# Nanobody variants against the terminase small subunit

Target, the terminase small subunit: MKKRKQSKPVYVYRYTLMDVIMASPTQPLPEELRRHQLTRMHGGLEAMEKAPTPTTDDWRVVSDAVNIMETLVNNGPWLDCEGDPVEITDASGLLQDAVTALAMAGKRHKAGGNIRMDGAGIQAVRGVLADYSDLLEALPARTMIKAHRDTERRIHEILAGKKQPHDVTVMKL

Starting nanobody (both chains are numbered sequentially): QLQLVESGGGLVQAGGSMRLSCAASRNRLIKSMGWHRQAPGKQRELVAKIKAGITDYADSVKGRFTISRDNTKNTVYLQMNSLKVEDTAVYYCAAERIGEKDDYWGQGTQVTVSS

Co-folded model of the target and the binder:
């Protein structure tokens, strides 16, 4: 990721409409980009689990991953690499558990407490990241980029007060 | 690993009804779910499949069987009405995951239709 002297974005994955148009409808994102995303996300989770003092940046990295998974679950159907519609579900409640754990950690931090998650929250987020890894390999680049754009739009709407934030990982810390 | 567990099989009289269930242990990435059956001495055959709300049925069961999926419970159902002796088989749940070519299979549940 390039270093930039700008205010930190509320969702780090920013794609344009041209990025959607140019993205493959049949091939996943390039492998190096997929690995970069996953390395960032797992690094954030590891810090939240094991670091002596987890940071709000660690929380944001993990929250971005959970937010994109929420978009994939909620805004379906999506097109797979064969052009078929697929619906992604949270049947086990793992995504909802992760959202709840991250929201609670963020609220605690805003009230002056620590930003750590308990073991159940860590495991829920770990499961979400495993699913995200599988989807990065299984869905075409165009679908993933559309999902990222939808996620960024939703985050901006919540922060602008156009949607009610509750049990979500969208907050300023 | 994804595990599929069938339930609901058993003995039923011809003309009766039965509902099979198949629960998946982890199901967020499942593209399709369905039922196959294998009668003694016969090859396994597709009975019904559901993919993104679109259903597909073998000709021999159309109008009698209904497949549905409850995404909130990782569960697919097969409602079997007007059962015939020739519906007697081991019924297997199958699932296709997004981005994977090989299907996942349950261990099967016996359905026996007596006259």
């Amino acid at each position: 990721m390039k270093k930039r002297k700008q205010s930190k974005p509320v969702y780090v994955y920013r794609y344009t409409l041209m990025d959607v148009i140019m993205a493959s409808p049949t091939q996943p994102l390039p492998e190096e980009l997929r690995r970069h995303q996953l390395t960032r996300m797992h690094g954030g989770l590891e810090a939240m689990e094991k670091a002596p003092t987890p940071t709000t940046d660690d929380w944001r990295v993990v929250s971005d991953a959970v937010n994109i998974m929420e978009t994939l679950v909620n805004n379906g159907p999506w097109l797979d690499c064969e052009g078929d519609p697929v619906e992604i579900t949270d049947a086990s409640g793992l995504l909802q558990d992760a959202v709840t754990a991250l929201a609670m950690a963020g609220k605690r931090h805003k009230a002056g407490g620590n930003i750590r998650m308990d073991g159940a929250g860590i495991q829920a987020v770990r499961g979400v990241l495993a699913d995200y890894s599988d989807l990065l390999e299984a869905l075409p680049a165009r679908t993933m980029i559309k999902a990222h754009r939808d996620t960024e739009r939703r985050i901006h709407e919540i922060l602008a007060g156009k949607k009610q934030p509750h049990d979500v990982t969208v907050m300023k810390l | 690993q994804l595990q599929l567990v069938e339930s609901g099989g058993g003995l039923v009289q011809a003309g009766g009804s039965m509902r099979l269930s198949c629960a998946a242990s982890r199901n967020r990435l499942i593209k399709s779910m369905g039922w196959h059956r294998q009668a003694p001495g016969k090859q396994r055959e597709l009975v019904a499949k559901i993919k993104a709300g679109i259903t597909d049925y073998a000709d021999s069961v159309k109008g009698r069987f209904t497949i549905s999926r409850d995404n909130t419970k990782n569960t697919v159902y097969l409602q079997m009405n007007s059962l015939k002796v020739e519906d007697t088989a081991v019924y297997y749940c199958a699932a296709e995951r997004i981005g994977e070519k090989d299907d996942y299979w349950g261990q099967g549940t016996q359905v026996t239709v007596s006259s």

All structures and binding outcomes here are computed predictions, not measurements.

## 1. Mutant I30E

The change I30E, in the nanobody's CDR1, is predicted to be harmful. Ile30 only grazes the target's Glu87, and with Glu30 the complex cannot be modelled reliably. Repulsion between the neighbouring carboxylates is a possible cause. The starting design remains the running best.

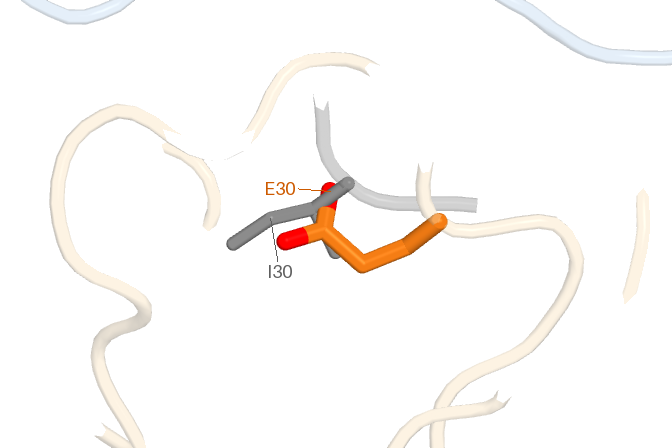
I30E, with the old side chain gray and the new one orange; target residues, blue in the close-ups, are too distant to be drawn here. Throughout, dashed lines are the polar contacts of just the one model drawn; the text goes by what most predictions agree on, which may be fewer bonds.

## 2. Mutant R28V

R28V, also in CDR1, outperforms the starting design in silico by a wide margin. Arg28 lies against the target's Asp90 and Asp131 and forms salt bridges with them. Val28 gives up these charge pairs and nestles between the target's loop residue Ala91 and helical residues Asp131 and Leu135. The nanobody shifts, and its Leu29 now reaches the target's Ala138.

A compact nonpolar side chain appears to suit this spot better than a long cation, even with acids nearby. This mutant becomes the running best.

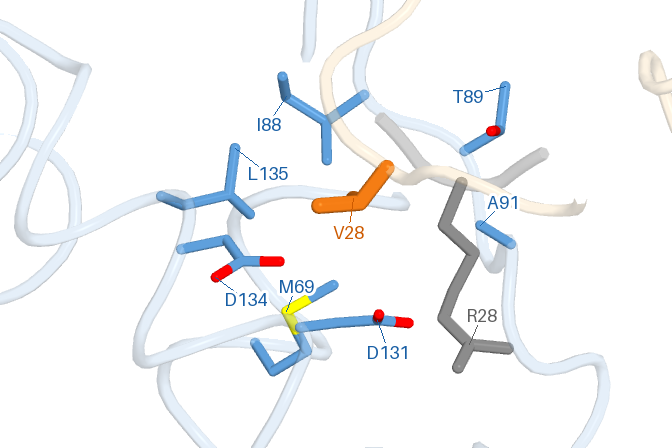
R28V among target residues including Ala91, Asp131 and Leu135.

## 3. Mutant R26E/N27M

Together, the CDR1 changes R26E and N27M have a strongly negative predicted effect. Arg26 hydrogen-bonds to the backbone of the target's Ala91 and Ser92, whereas Glu26 finds no lasting partner. Met27, like Asn27, only brushes Ala91. Elsewhere, the nanobody's Asn71 meets the target's Thr89, but its Val28 loses Ala91.

Glutamate cannot replace arginine as a hydrogen-bond donor, and it brings negative charge to an acidic surface. That may explain the result, although this mutant does not separate the two changes. Neither is kept.

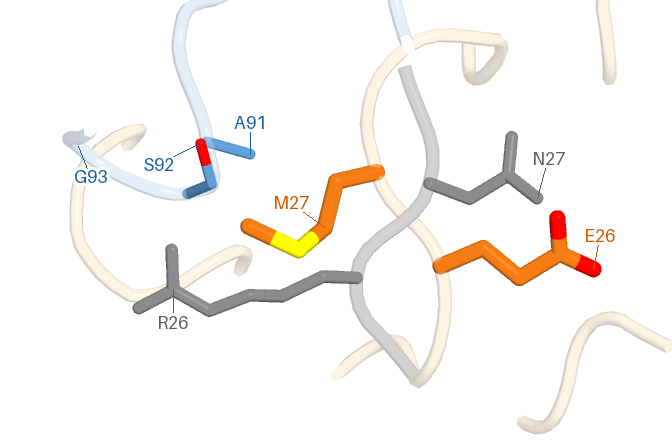
R26E and N27M beside the target's Ala91, Ser92 and Gly93.

## 4. Mutant N27M

On its own, N27M underperforms the running best in silico. Met27 rests more fully on the target's Ala91 than Asn27 does, and the nanobody's Arg26 gains a salt bridge to the target's Asp134. However, Val28 and Leu29 lose their respective contacts with the target's Ala91 and Ala138, so the longer side chain may unseat its neighbours.

Asn27 stays. The penalty is smaller than for the double mutant, which suggests that R26E adds harm of its own.

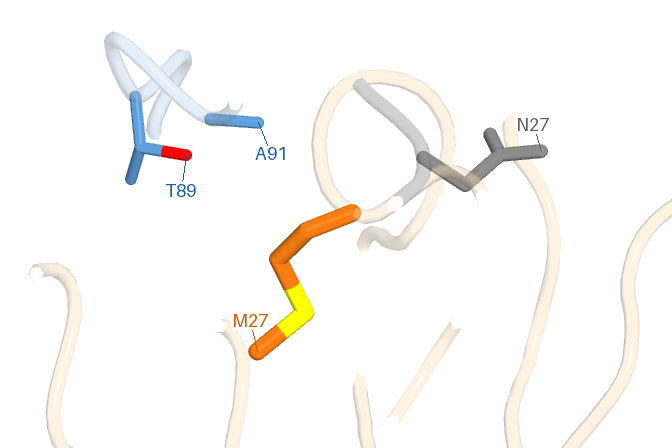
N27M beside the target's Thr89 and Ala91.

## 5. Mutant V28K

V28K is predicted to be very harmful. Lys28 forms salt bridges with the target's Asp90 and Asp131 and lies along Thr89 and Asp131, but lacks valine's contacts with Ala91 and Leu135. The nanobody's Leu29 also parts from the target's Ala138.

Lysine and arginine thus pair with the same acids, and both fare much worse than valine. Close nonpolar packing seems to be worth more here than charge pairing, and Val28 is retained.

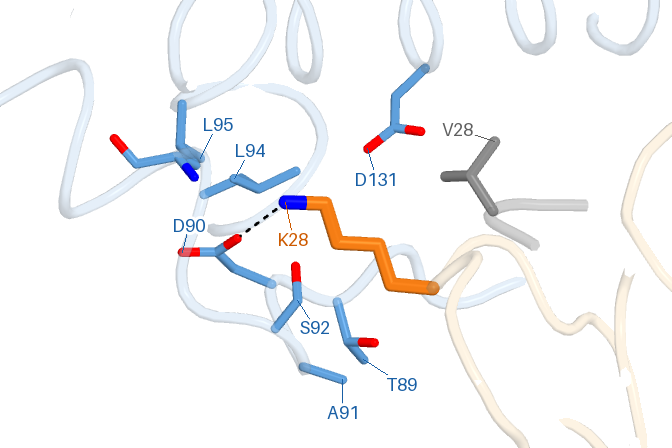
V28K among target residues including Thr89, Asp90, Ala91 and Asp131.

## 6. Mutant K31N

The predicted effect of K31N, in CDR1, is strongly negative. Lys31 forms salt bridges with a cluster of target acids, Asp80, Glu82 and Asp84, while leaning on Val86. The mutant yields no dependable model of the complex, but a short, neutral asparagine would be expected to lack both the reach and the charge for this cluster. Lys31 stays.

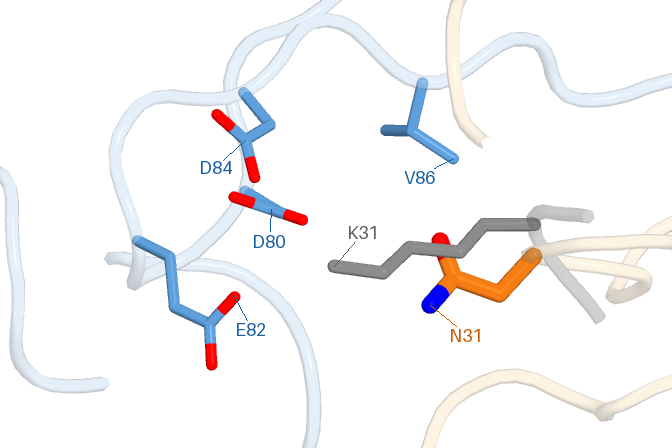
K31N with the target's Asp80, Glu82, Asp84 and Val86.

## 7. Mutant A52Y/I98V

Combining A52Y in CDR2 with I98V in CDR3 gives a mutant that greatly underperforms in silico. In the running best, Ala52 skims the target's Pro85 and Glu87, and Ile98 spans the target's Val86 and Ala138.

The mutant's placement is uncertain. Tyrosine may be too bulky, valine may be too short to span the gap, or both may contribute. Neither change can be blamed alone, and both are dropped.

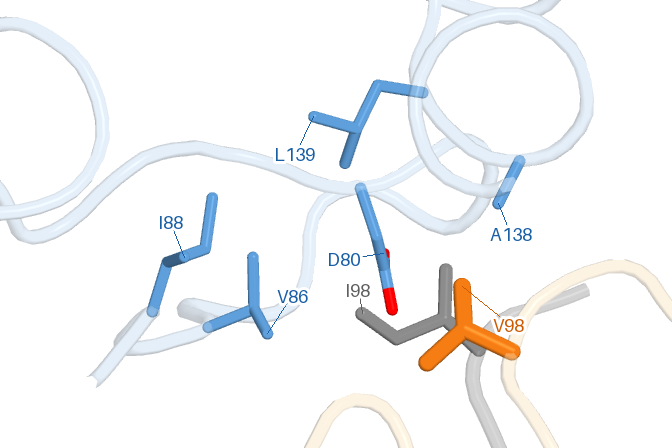
I98V with the target's Asp80, Val86, Ile88, Ala138 and Leu139.

## 8. Mutant A52D

A52D is predicted to be very harmful. Alanine's light contact with the target's Pro85 and Glu87 gives way to a complex whose geometry cannot be trusted. Aspartate would put a negative charge near Glu87 and offer little to the nonpolar proline ring, which plausibly accounts for the loss. The running best is unchanged.

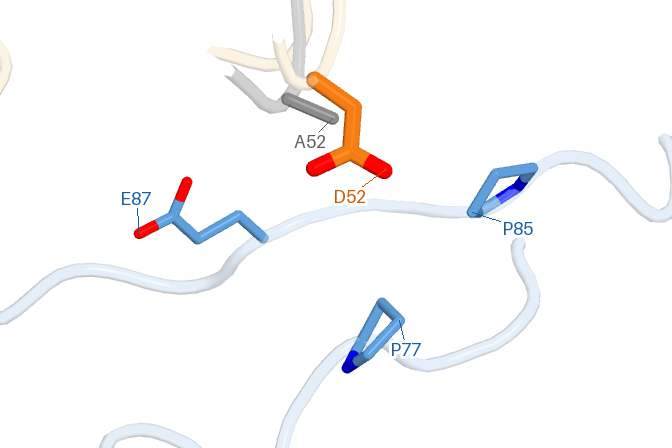
A52D near the target's Pro77, Pro85 and Glu87.

## 9. Mutant R26K/L29P

The CDR1 pair R26K and L29P has a large negative predicted effect. Beforehand, Arg26 bonds to the target backbone at Ala91 and Ser92, and Leu29 lies against the target helix at Asp134, Leu135 and Ala138. Afterwards, no reliable arrangement emerges.

Lysine keeps the charge but not arginine's hydrogen-bonding geometry. Proline removes leucine's reach and restricts the loop's backbone. Either could be responsible, and neither is carried forward.

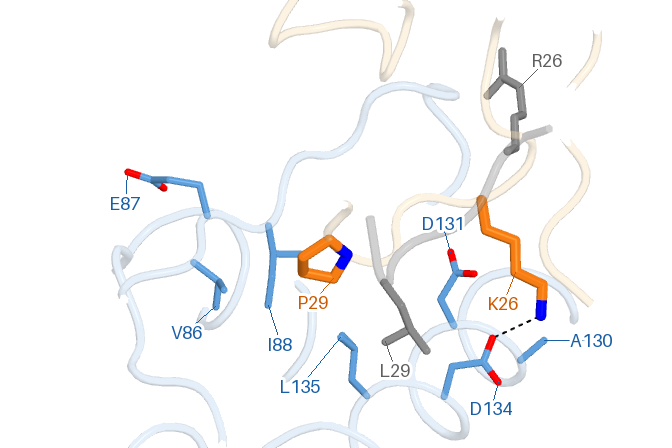
L29P and R26K with target residues including Ile88, Asp131, Asp134 and Leu135.

## 10. Mutant A52V/E96R

A52V in CDR2 and E96R in CDR3 are together predicted to be helpful. Where alanine makes only glancing contact, Val52 settles against the target's Pro85, Val86 and Glu87. Neither Glu96 nor Arg96 engages the target persistently here, although the charge reversal may suit its acidic surface.

Elsewhere, the nanobody's Lys31 gains packing with the target's Asp84, Asn71 meets the target's Thr89, and Arg97 forms a salt bridge to the target's Asp134. In exchange, the nanobody's Val28 and Leu29 lose the target's Ala91 and Ala138, respectively, and its Lys51 loses a salt bridge to Asp84. This mutant alone cannot divide the credit, and both changes enter the running best.

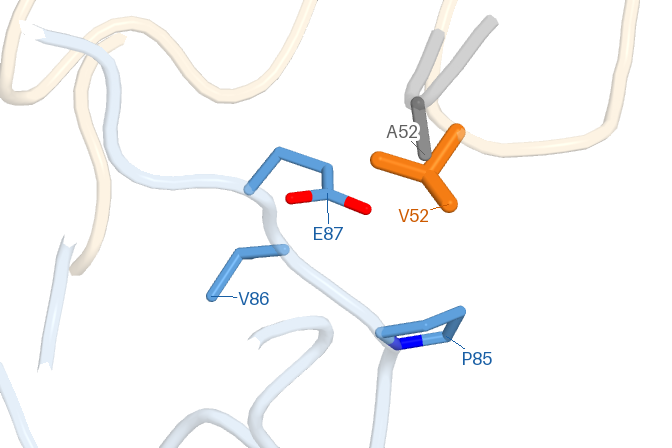
A52V beside the target's Pro85, Val86 and Glu87.

## 11. Mutant G99F

With G99F in CDR3, the nanobody underperforms severely in silico. Gly99 sits just within reach of the target's Ala138, and the mutant cannot be placed with any certainty. There may be no room for an aromatic ring beside the helix, or the loop may need glycine's backbone freedom. Gly99 is kept.

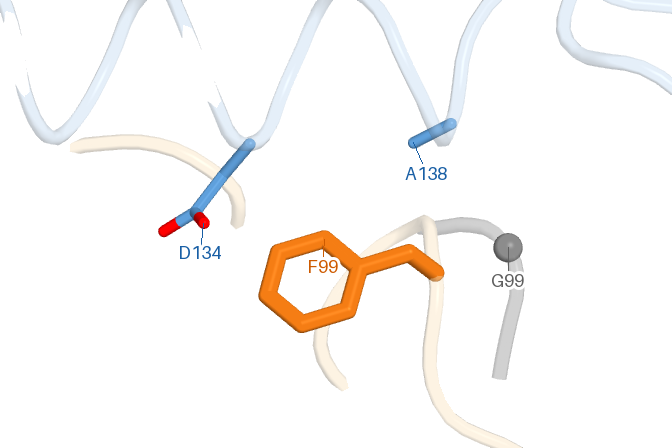
G99F near the target's Asp134 and Ala138.

## 12. Mutant L29I

The predicted effect of L29I, in CDR1, is negative. Both isomers rest against the target's Asp134 and Leu135, so the contacts do not explain the difference. Isoleucine branches closer to the backbone and might fit the loop less comfortably. Leu29 stays.

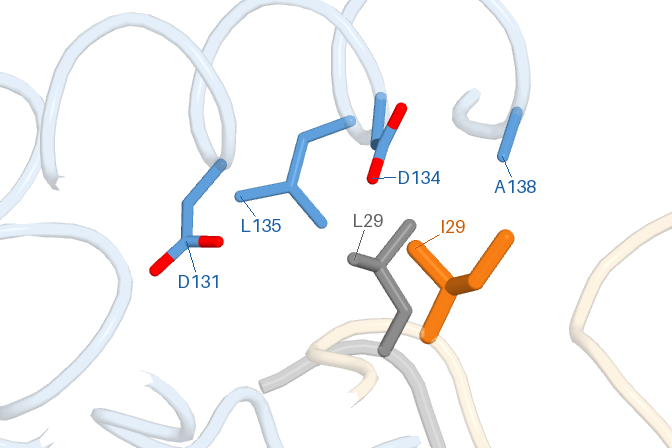
L29I with the target's Asp131, Asp134, Leu135 and Ala138.

## 13. Mutant K31N with Val52 and Arg96

Made in the current running best, K31N is predicted to be harmful. The salt bridges from Lys31 to the target's Asp80, Glu82 and Asp84 disappear, as does its packing against Asp84 and Val86. Asn31 merely grazes the target's Pro85 and Val86.

The penalty is less severe than in mutant 6, but its direction is the same, supporting a role for a long cation at this cluster. Lys31 is retained.

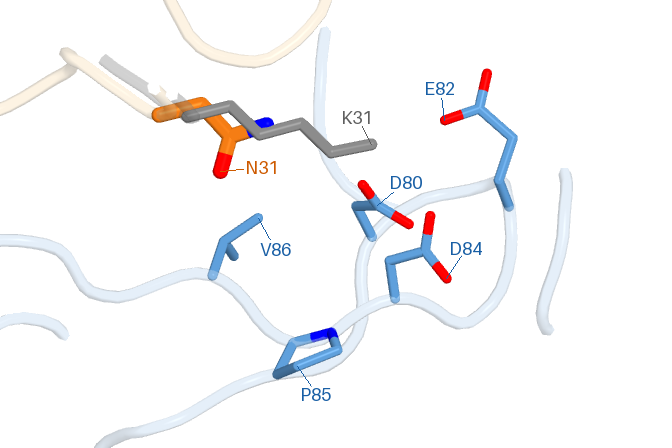
K31N with the target's Asp80, Glu82, Asp84, Pro85 and Val86.

## 14. Mutant D103L

D103L, in CDR3, outperforms the running best in silico. Neither Asp103 nor Leu103 stays in touch with the target, so direct contacts offer no explanation. Removing a negative charge may ease long-range repulsion from the acidic site, or leucine may alter how CDR3 sits. The change is carried forward.

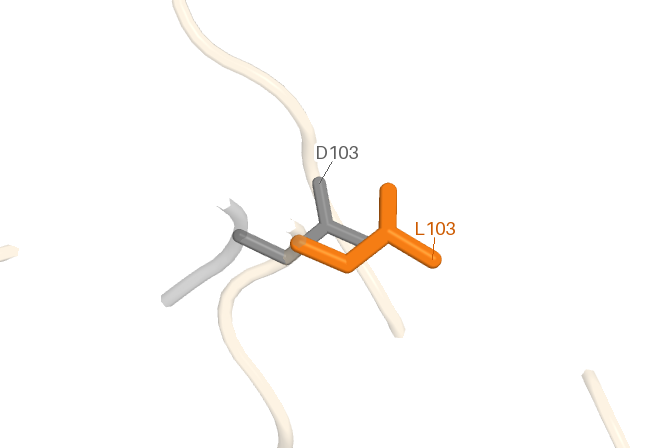
D103L, with no target residue near enough to be drawn.

## 15. Mutant V52A

The reversion V52A has a negative predicted effect. Valine's snug contact with the target's Pro85, Val86 and Glu87 shrinks to a light touch on Pro85 and Glu87. The nanobody's Lys51 regains its salt bridge to the target's Asp84, but this apparently does not compensate.

This mutant isolates position 52 and indicates that valine contributes in its own right, so Val52 stays. The separate effect of E96R remains unknown.

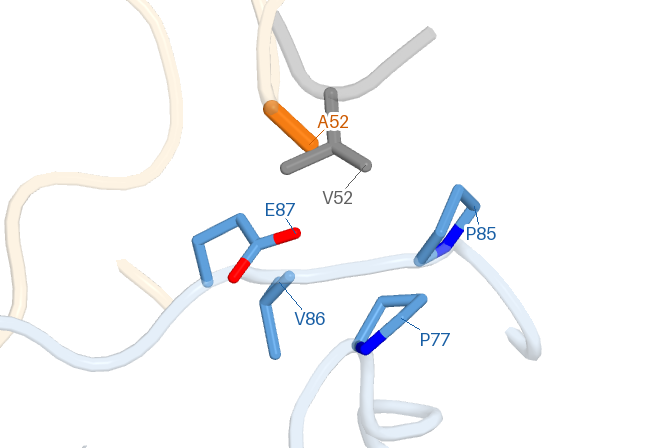
V52A with the target's Pro77, Pro85, Val86 and Glu87.

## The highest-ranked design

The overall best is mutant 14, which carries R28V, A52V, E96R and D103L. It far outperforms the starting design in silico, and its interface is modelled with confidence.

Final sequence: QLQLVESGGGLVQAGGSMRLSCAASRNVLIKSMGWHRQAPGKQRELVAKIKVGITDYADSVKGRFTISRDNTKNTVYLQMNSLKVEDTAVYYCAARRIGEKDLYWGQGTQVTVSS

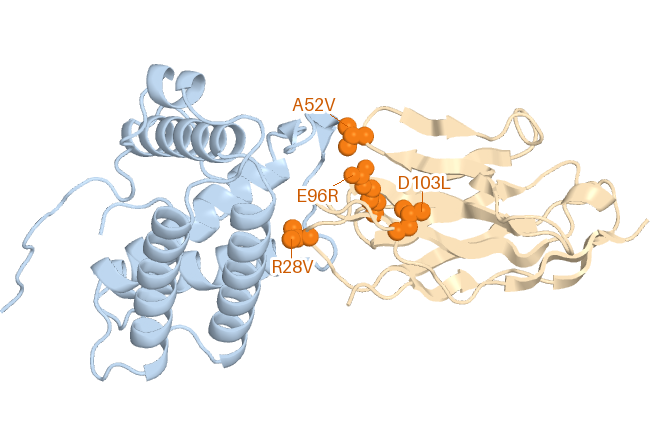
The whole final complex, with the target pale blue, the nanobody pale orange and the side chains that differ from the start as orange spheres.

## What this target wants from a binder

The predictions favor modestly sized nonpolar side chains on the target's helix and strand. The nanobody's Val28 and Leu29 cover the helix at Asp131, Asp134 and Leu135. Its Val52 lies along the target's Pro85, Val86 and Glu87, and its Ile98 links the two surfaces through Val86 and Ala138. Shape matters: valine is preferred to alanine at position 52, and leucine to isoleucine at 29.

Around this packing, they favor long cations that reach the target's acids. The best supported is the nanobody's Lys31, facing Asp80, Glu82 and Asp84. In the final model, Arg96 also pairs with the target's Glu82, while Arg26 pairs with the target's Asp131, hydrogen-bonds to Ser92 and rests on Leu94. Away from direct contact, leucine is preferred to aspartate at nanobody position 103.

The predictions disfavor new acidic residues at nanobody positions 30 and 52, and probably 26, as well as methionine at 27 and phenylalanine at 99. Pro29, Lys26, Tyr52 and Val98 are suspect, but appear only in double mutants. Positive charge is not favored everywhere: at position 28, valine's packing is predicted to serve far better than the salt bridges of arginine or lysine.